Engineer: The only tryptophan in our target, a DUF4258 domain-containing protein from a Methanosarcinales archaeon, lies in the site this nanobody is modelled against.

The target sequence is: MKNPHIKGMESDVIVTLKDPDFIRQSRIDMNVYLFYREIEYNNKNYHMCVVTSKIKRFIITAYITDRIKEGVQIWKK

The starting nanobody is: QVQLQESGGGLVQPGGSLRLSCAASGTTDSTVIMGWYRQAPGKERELVASIIGGPITSYAESVEGRFTISRDNVKNTLYLQMNSLKPEDTAMYYCRDLFSGSWGQGTQVTVSS

Predicted starting complex, target first:
């Protein structure tokens, strides 16, 4: 799944990894962690989600979403 | 444009401890994914430990339970605490900013009786 805004969003990716609101571990792949940080756009609340892996590429993808994927919450601010 | 400088290596007896440091300078706001690698003579460089943001850490099986990666975001410094050192840990240790791909110059760790 390609996020059309990932170019030009490098600072949002960095801030989300540095100061997330919460982190969930994927139930499908225990090496995958999803970093979520709340953002506001056009008076609506969204989340920046940065998908990371403990192995290989480290950052798999990043996108803005209004839905939080199911997972195990392993950390919260 | 991240510059990395390791320190803290040296000669230590088996069972001893060392703490490696990696000072980051330049565009340090981007140092959010960091890792320690090591390379022994005649071997490929291998990932030893990594940290994603603050709380997500990972370790090579050979060092888990003995090594601890951590970082100080105020000082922009990455650490590797190495306990219960073994001769097999002898290597050049490198810091890497995994977001930018930048490497440090390395610091030698030698574990020898």

Analyst: Structures and outcomes here are computed, not measured, with binding changes reflecting how a structure prediction model rates each interface. Numbering is sequential along each chain, not by an antibody scheme.

Engineer: Call the best binder so far the template. What does the swap Phe99Ser do in its CDR3?

Analyst: Phe99 rests against the target's Ile14 and Ile59. The swap is predicted to weaken binding greatly. No reliable pose emerges, probably because a small, polar serine cannot cover those hydrophobic side chains.

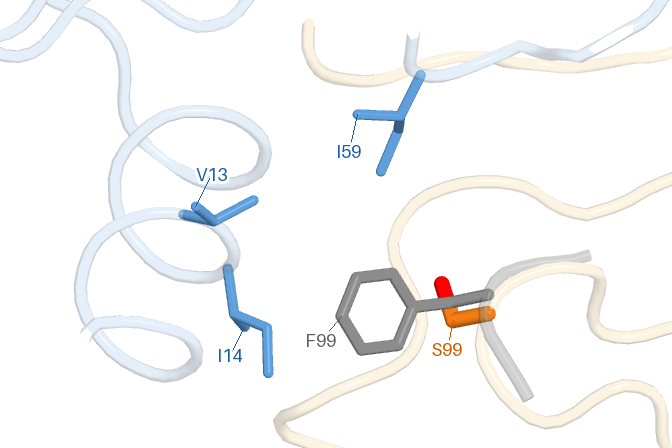
Phe99Ser is laid onto the earlier pose, with the old side chain gray, the new one orange, and target Val13, Ile14 and Ile59 blue. Here and below, any dashes link polar atoms that lie close in one sampled model; the text follows the consensus of the predictions, so the two can differ.

Engineer: What about Pro55Trp with Ser58Ala, in CDR2?

Analyst: Pro55 touches target Ile23 and Trp75, and Ser58 touches target Lys54. Predicted affinity increases, making this the template. Trp55 keeps proline's partners and adds target Pro20 and Phe35, while Ala58 stays against Lys54. Broader hydrophobic coverage may explain the gain, though neither swap is isolated.

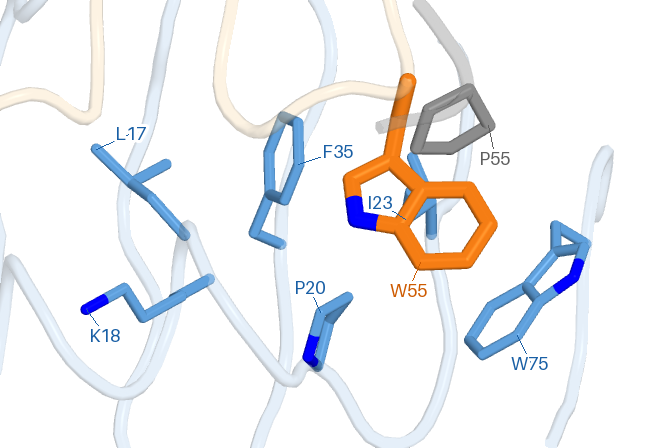
Pro55Trp is shown with target Pro20, Ile23, Phe35 and Trp75.

Engineer: And Ala58Ile, Phe99His and Ser100Gly together?

Analyst: Ala58 meets target Lys54, Phe99 now lies against target Ile6, Glu10, Ile14 and Ile59, and Ser100 has no lasting partner. The variant is far inferior by the score and cannot be placed with confidence. Histidine may be too polar for that isoleucine patch, but the other swaps could contribute.

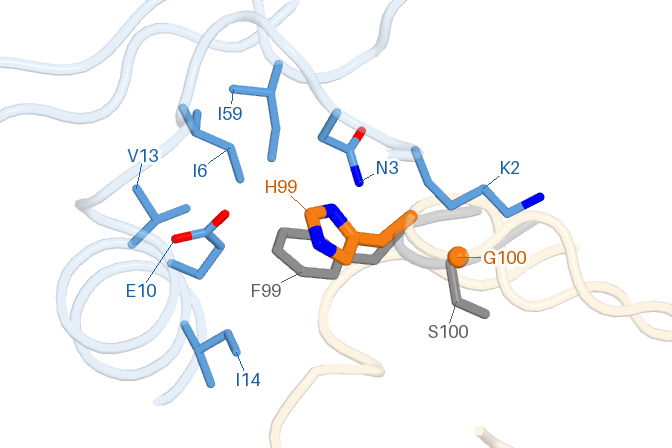
Phe99His and Ser100Gly are overlaid on the earlier pose near target Ile6, Glu10, Ile14 and Ile59.

Engineer: How do Ile33Leu, Ser50Gln and Thr57Gln fare?

Analyst: Ile33 in CDR1 contacts target Leu17, Phe58 and Ile59. In CDR2, Ser50 meets target Phe58 and Thr57 grazes target Lys54. The combination is computed to be unfavorable. Those contacts all persist, Gln50 adds a hydrogen bond to the Lys54 backbone, and binder Ile52 reaches Phe58, so the contacts do not explain the decline.

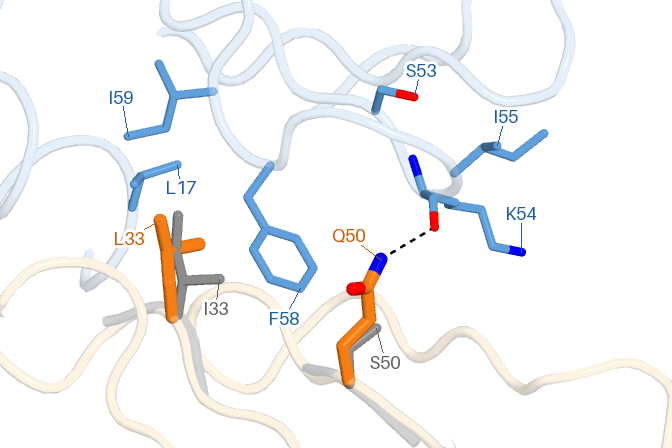
Ile33Leu and Ser50Gln appear with target Leu17, Lys54, Phe58 and Ile59.

Engineer: What happens with Ser50Ile, Phe99His and Ser100Asp?

Analyst: Ser50 sits against target Phe58, Phe99 covers the target's isoleucine patch, and Ser100 holds nothing steadily. This is expected to be a much weaker binder, and its pose is uncertain. Histidine at 99 is again a suspect, although it never appears alone.

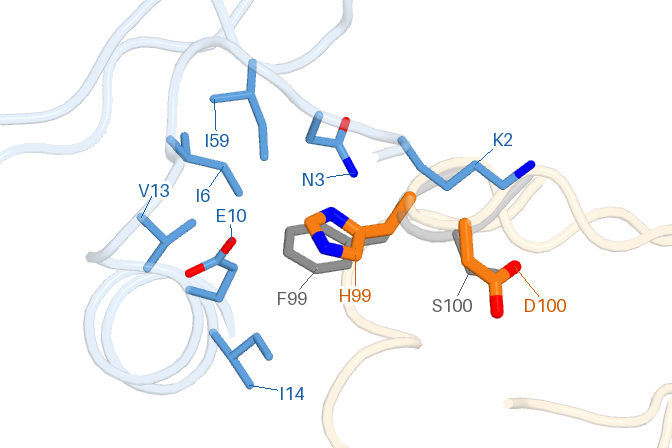
Phe99His and Ser100Asp are superimposed on the earlier pose beside target Ile6, Glu10, Ile14 and Ile59.

Engineer: And Trp55Ala, Ile56Phe and Phe99Leu?

Analyst: Trp55 spans target Pro20, Ile23, Phe35 and Trp75, Ile56 meets target Tyr33, Phe35 and Lys54, and Phe99 occupies its patch. Predicted affinity decreases sharply, with no dependable pose. Shrinking two aromatic residues while enlarging position 56 may spoil the fit, but the effects cannot be separated.

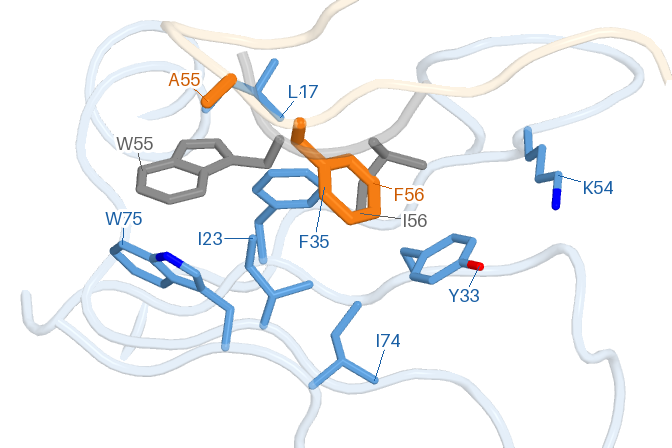
Ile56Phe and Trp55Ala are drawn with target Ile23, Tyr33, Phe35 and Trp75.

Engineer: What does Leu98Ile do?

Analyst: Leu98 in CDR3 leans on target Phe58. The swap is predicted to strengthen binding and joins the template. Ile98 keeps that contact, and binder Ile52 now reaches the same ring. Branching closer to the backbone may improve the packing there.

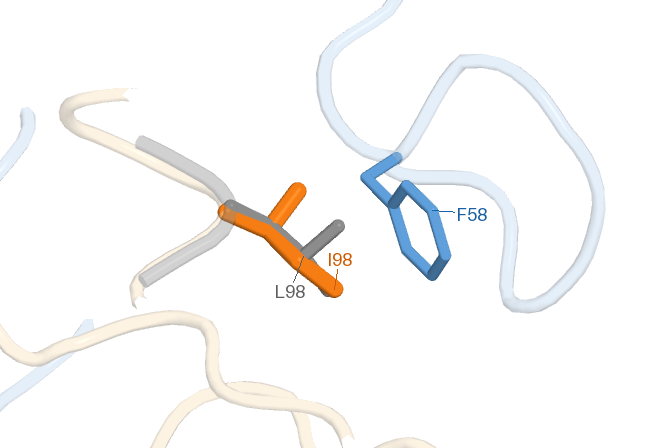
Leu98Ile is shown beside target Phe58.

Engineer: What about Gly54Pro?

Analyst: Gly54 in CDR2 has no consistent contact with the target. The variant is superior by the score and becomes the template. Pro54 has no steady partner either, but binder Ser50 gains a hydrogen bond to the target's Lys54 backbone, while binder Ile52 leaves target Thr52 and Phe58. Proline restricts backbone motion, so it may hold the loop in a useful shape.

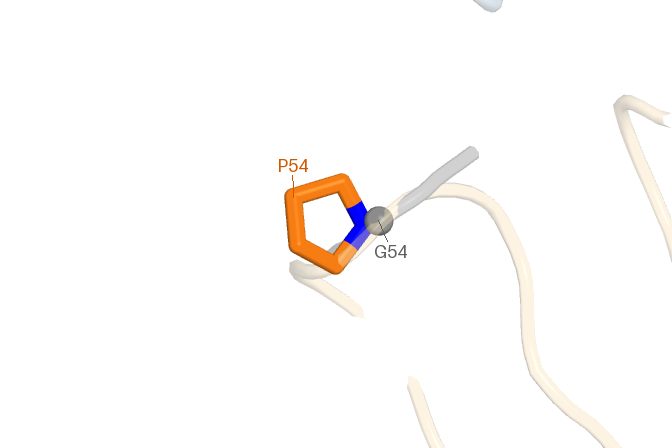
Gly54Pro is shown with no target residue near enough to draw.

Engineer: And Ala58Asp?

Analyst: Ala58 lies against target Lys54. Predicted affinity decreases. Asp58 touches that lysine without forming a salt bridge. Elsewhere, binder Asp29 loses its salt bridge to target Lys18, and binder Phe99 loses a backbone hydrogen bond to target Asn3. In this pose, the added charge may unsettle the interface without earning an ion pair.

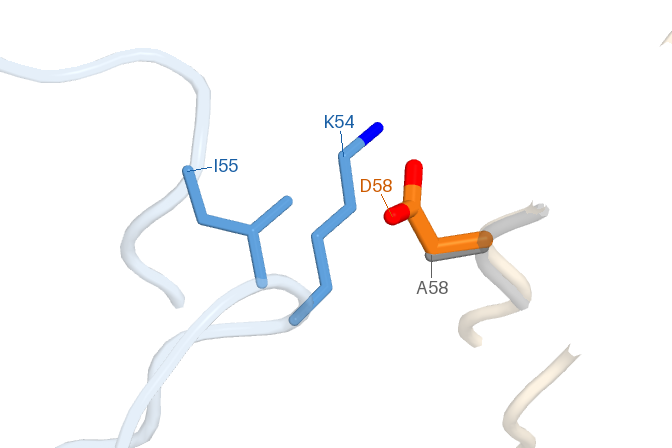
Ala58Asp appears beside target Lys54 and Ile55.

Engineer: How about Ile33Trp, Ser50Ala and Phe99Asp?

Analyst: Ile33 contacts target Leu17, Phe58 and Ile59. Ser50 touches Phe58 and bonds to the target's Lys54 backbone, while Phe99 covers the isoleucine patch and bonds to target Asn3. The set is computed to be highly unfavorable, and no convincing pose results. Crowding at 33, a lost hydroxyl at 50 and a charge facing hydrophobic residues at 99 are all plausible causes.

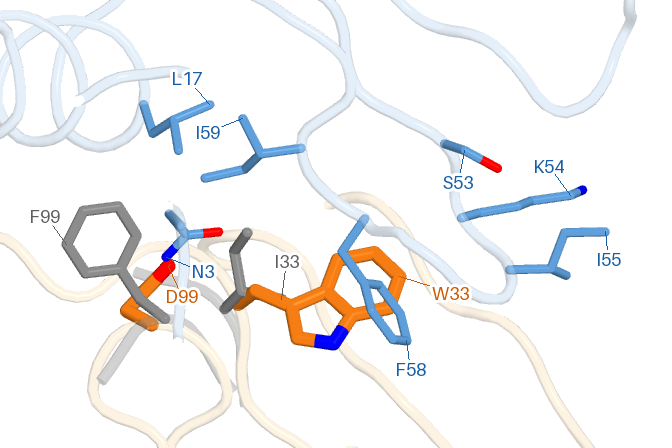
Phe99Asp and Ile33Trp are laid onto the earlier pose with target Asn3, Leu17, Phe58 and Ile59.

Engineer: What comes of Asp29Leu, Ile33Pro and Ala58Glu?

Analyst: Asp29 in CDR1 pairs with target Lys18, Ile33 sits against target Leu17, Phe58 and Ile59, and Ala58 meets target Lys54. Binding is predicted to weaken greatly, leaving the placement unclear. Leucine cannot keep the salt bridge and proline may distort CDR1, though no single swap can be blamed.

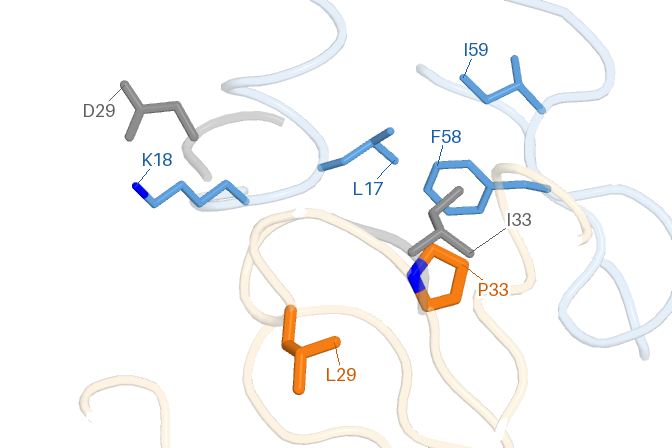
Ile33Pro and Asp29Leu are shown with target Leu17, Lys18, Phe58 and Ile59.

Engineer: And Trp55Val, Ala58Asp and Phe99Leu?

Analyst: Trp55 covers target Pro20, Ile23, Phe35 and Trp75, Ala58 touches target Lys54, and Phe99 holds the target's isoleucine patch and Asn3. This is expected to be a stronger binder, and all three swaps enter the template.

The pose shifts. Val55 keeps only Trp75, Leu99 just brushes target Ile59, and Asp58 forms a salt bridge with target Arg57 while still touching Lys54. Binder Ile33, Leu47 and Ser50 also settle against Arg57. Ile33 leaves target Leu17 and Ile59, and Ser50 loses its hydrogen bond.

Since Asp58 alone is computed to be unfavorable, the smaller residues at 55 and 99 may permit a pose in which it reaches the arginine. The credit belongs to the combination.

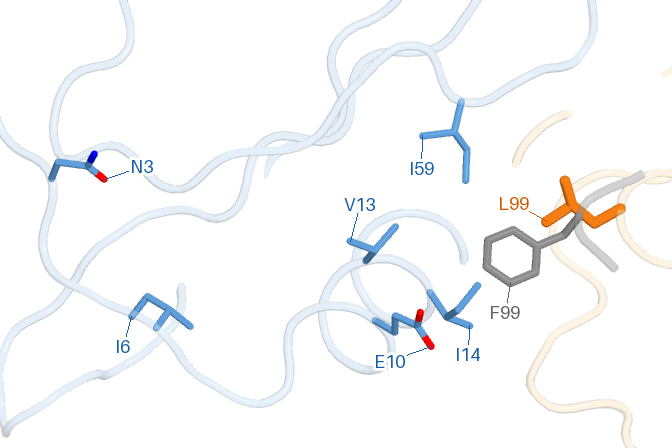
Phe99Leu is drawn with target Ile6, Glu10, Ile14 and Ile59.

Engineer: What does Ile56Leu do?

Analyst: Ile56 nestles among target Ile23, Tyr33, Phe35 and Lys54. The variant is inferior by the score. Leu56 keeps all but Ile23, and the binder's framework Asn73 loses contact with target Lys18. The two side chains are the same size, so shape probably matters here.

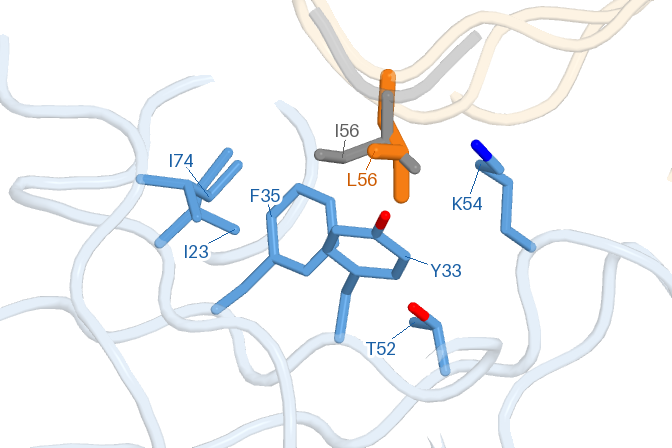
Ile56Leu appears among target Ile23, Tyr33, Phe35 and Lys54.

Engineer: How do Thr31Ser, Thr57Ser and Asp58Glu fare?

Analyst: Thr31 in CDR1 has no regular partner, Thr57 makes a backbone hydrogen bond to target Lys54, and Asp58 touches that lysine while pairing with target Arg57. Predicted affinity decreases steeply. Ser31 stays unengaged and Ser57 keeps the bond, but Glu58 forms its salt bridge with Lys54 instead. Losing the arginine pairing is a likely cause, although the serines could also matter.

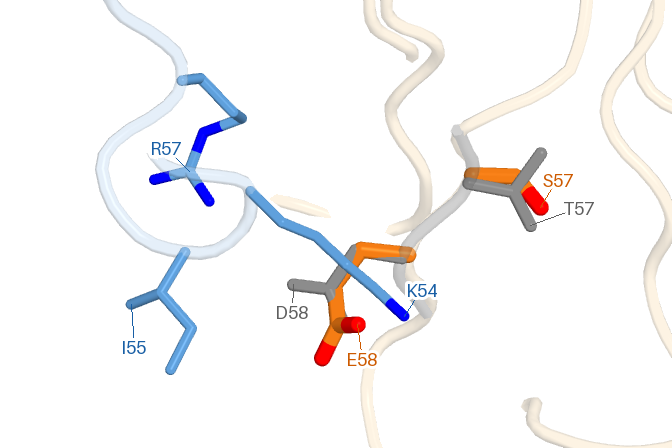
Asp58Glu and Thr57Ser are shown with target Lys54, Ile55 and Arg57.

Engineer: What about Thr28Tyr, Thr31Asp and Gly53Asp?

Analyst: Thr28 in CDR1 skims target Lys18, Thr31 has no stable contact, and Gly53 in CDR2 lightly touches target Leu17 and Phe35. These swaps are computed to be strongly unfavorable, with no trustworthy pose. Aspartate at 53 may push bulk and charge against a hydrophobic surface, but its effect is not isolated.

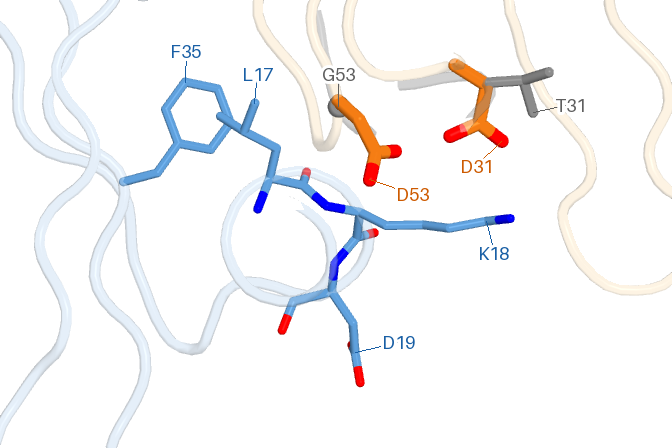
Gly53Asp and Thr31Asp are overlaid on the earlier pose near target Leu17, Lys18, Asp19 and Phe35.

Engineer: And Ile56Phe with Asp58Lys?

Analyst: Ile56 fits against target Ile23, Tyr33, Phe35 and Lys54, while Asp58 meets Lys54 and pairs with target Arg57. The variant is expected to be a far weaker binder and cannot be positioned reliably. Lysine would face two positive residues, and phenylalanine may be too bulky, so either could be responsible.

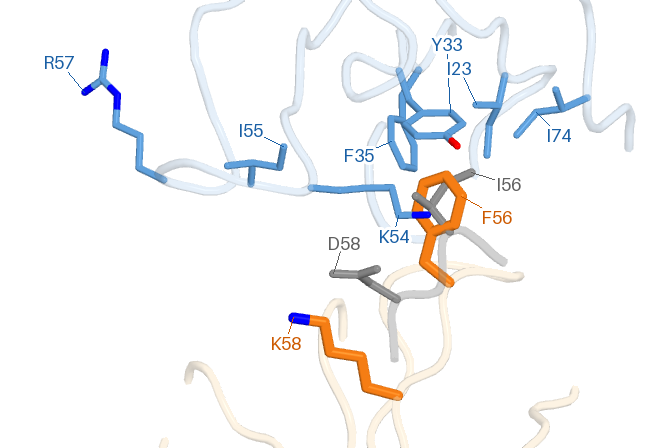
Ile56Phe and Asp58Lys are drawn with target Tyr33, Phe35, Lys54 and Arg57.

Engineer: Which design is best overall?

Analyst: The template carrying Gly54Pro, Pro55Val, Ser58Asp, Leu98Ile and Phe99Leu relative to the start. It is far superior to the starting nanobody by the score, and its interface is predicted with confidence.

Its sequence is: QVQLQESGGGLVQPGGSLRLSCAASGTTDSTVIMGWYRQAPGKERELVASIIGPVITDYAESVEGRFTISRDNVKNTLYLQMNSLKPEDTAMYYCRDILSGSWGQGTQVTVSS

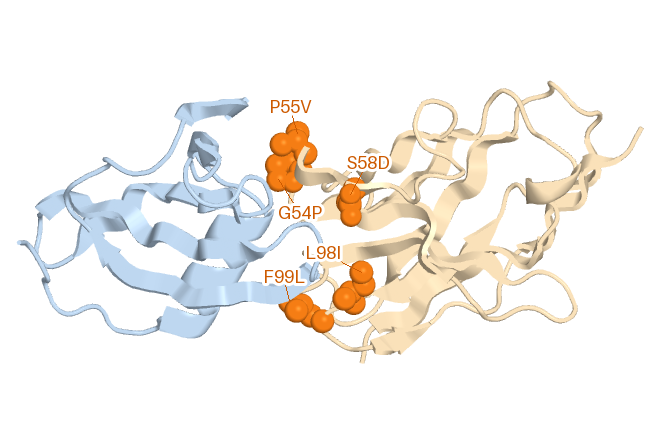
The whole final complex shows the target in pale blue, the binder in pale orange, and side chains that differ from the start as orange spheres.

Engineer: So what does this target want from a binder?

Analyst: The predictions favor an interface carried largely by CDR2 and gathered around target Arg57. A short acid, binder Asp58, pairs with that arginine, while binder Ile33, Leu47, Ser50 and Ile98 surround it.

They also favor compact hydrophobic side chains on the target's aromatic surface. Binder Ile52 meets target Phe35 and Thr52, and the beta-branched Ile56 fits target Ile23, Tyr33 and Phe35. Binder Val55 touches target Trp75, and in the final pose the rigid Pro54 reaches both Trp75 and target Pro20. Binder Thr57 adds a backbone hydrogen bond to target Lys54, and binder Val32 covers the target's helix at Ile14, Leu17 and Lys18.

The predictions disfavor leucine at binder position 56 and, with the Arg57 pairing absent, serine at 99. Less certainly, because the swaps come in groups, they disfavor phenylalanine at 56, glutamate or lysine at 58, aspartate at 53, and histidine or aspartate at 99. Smaller hydrophobic residues at 55 and 99 are favored here only together with Asp58.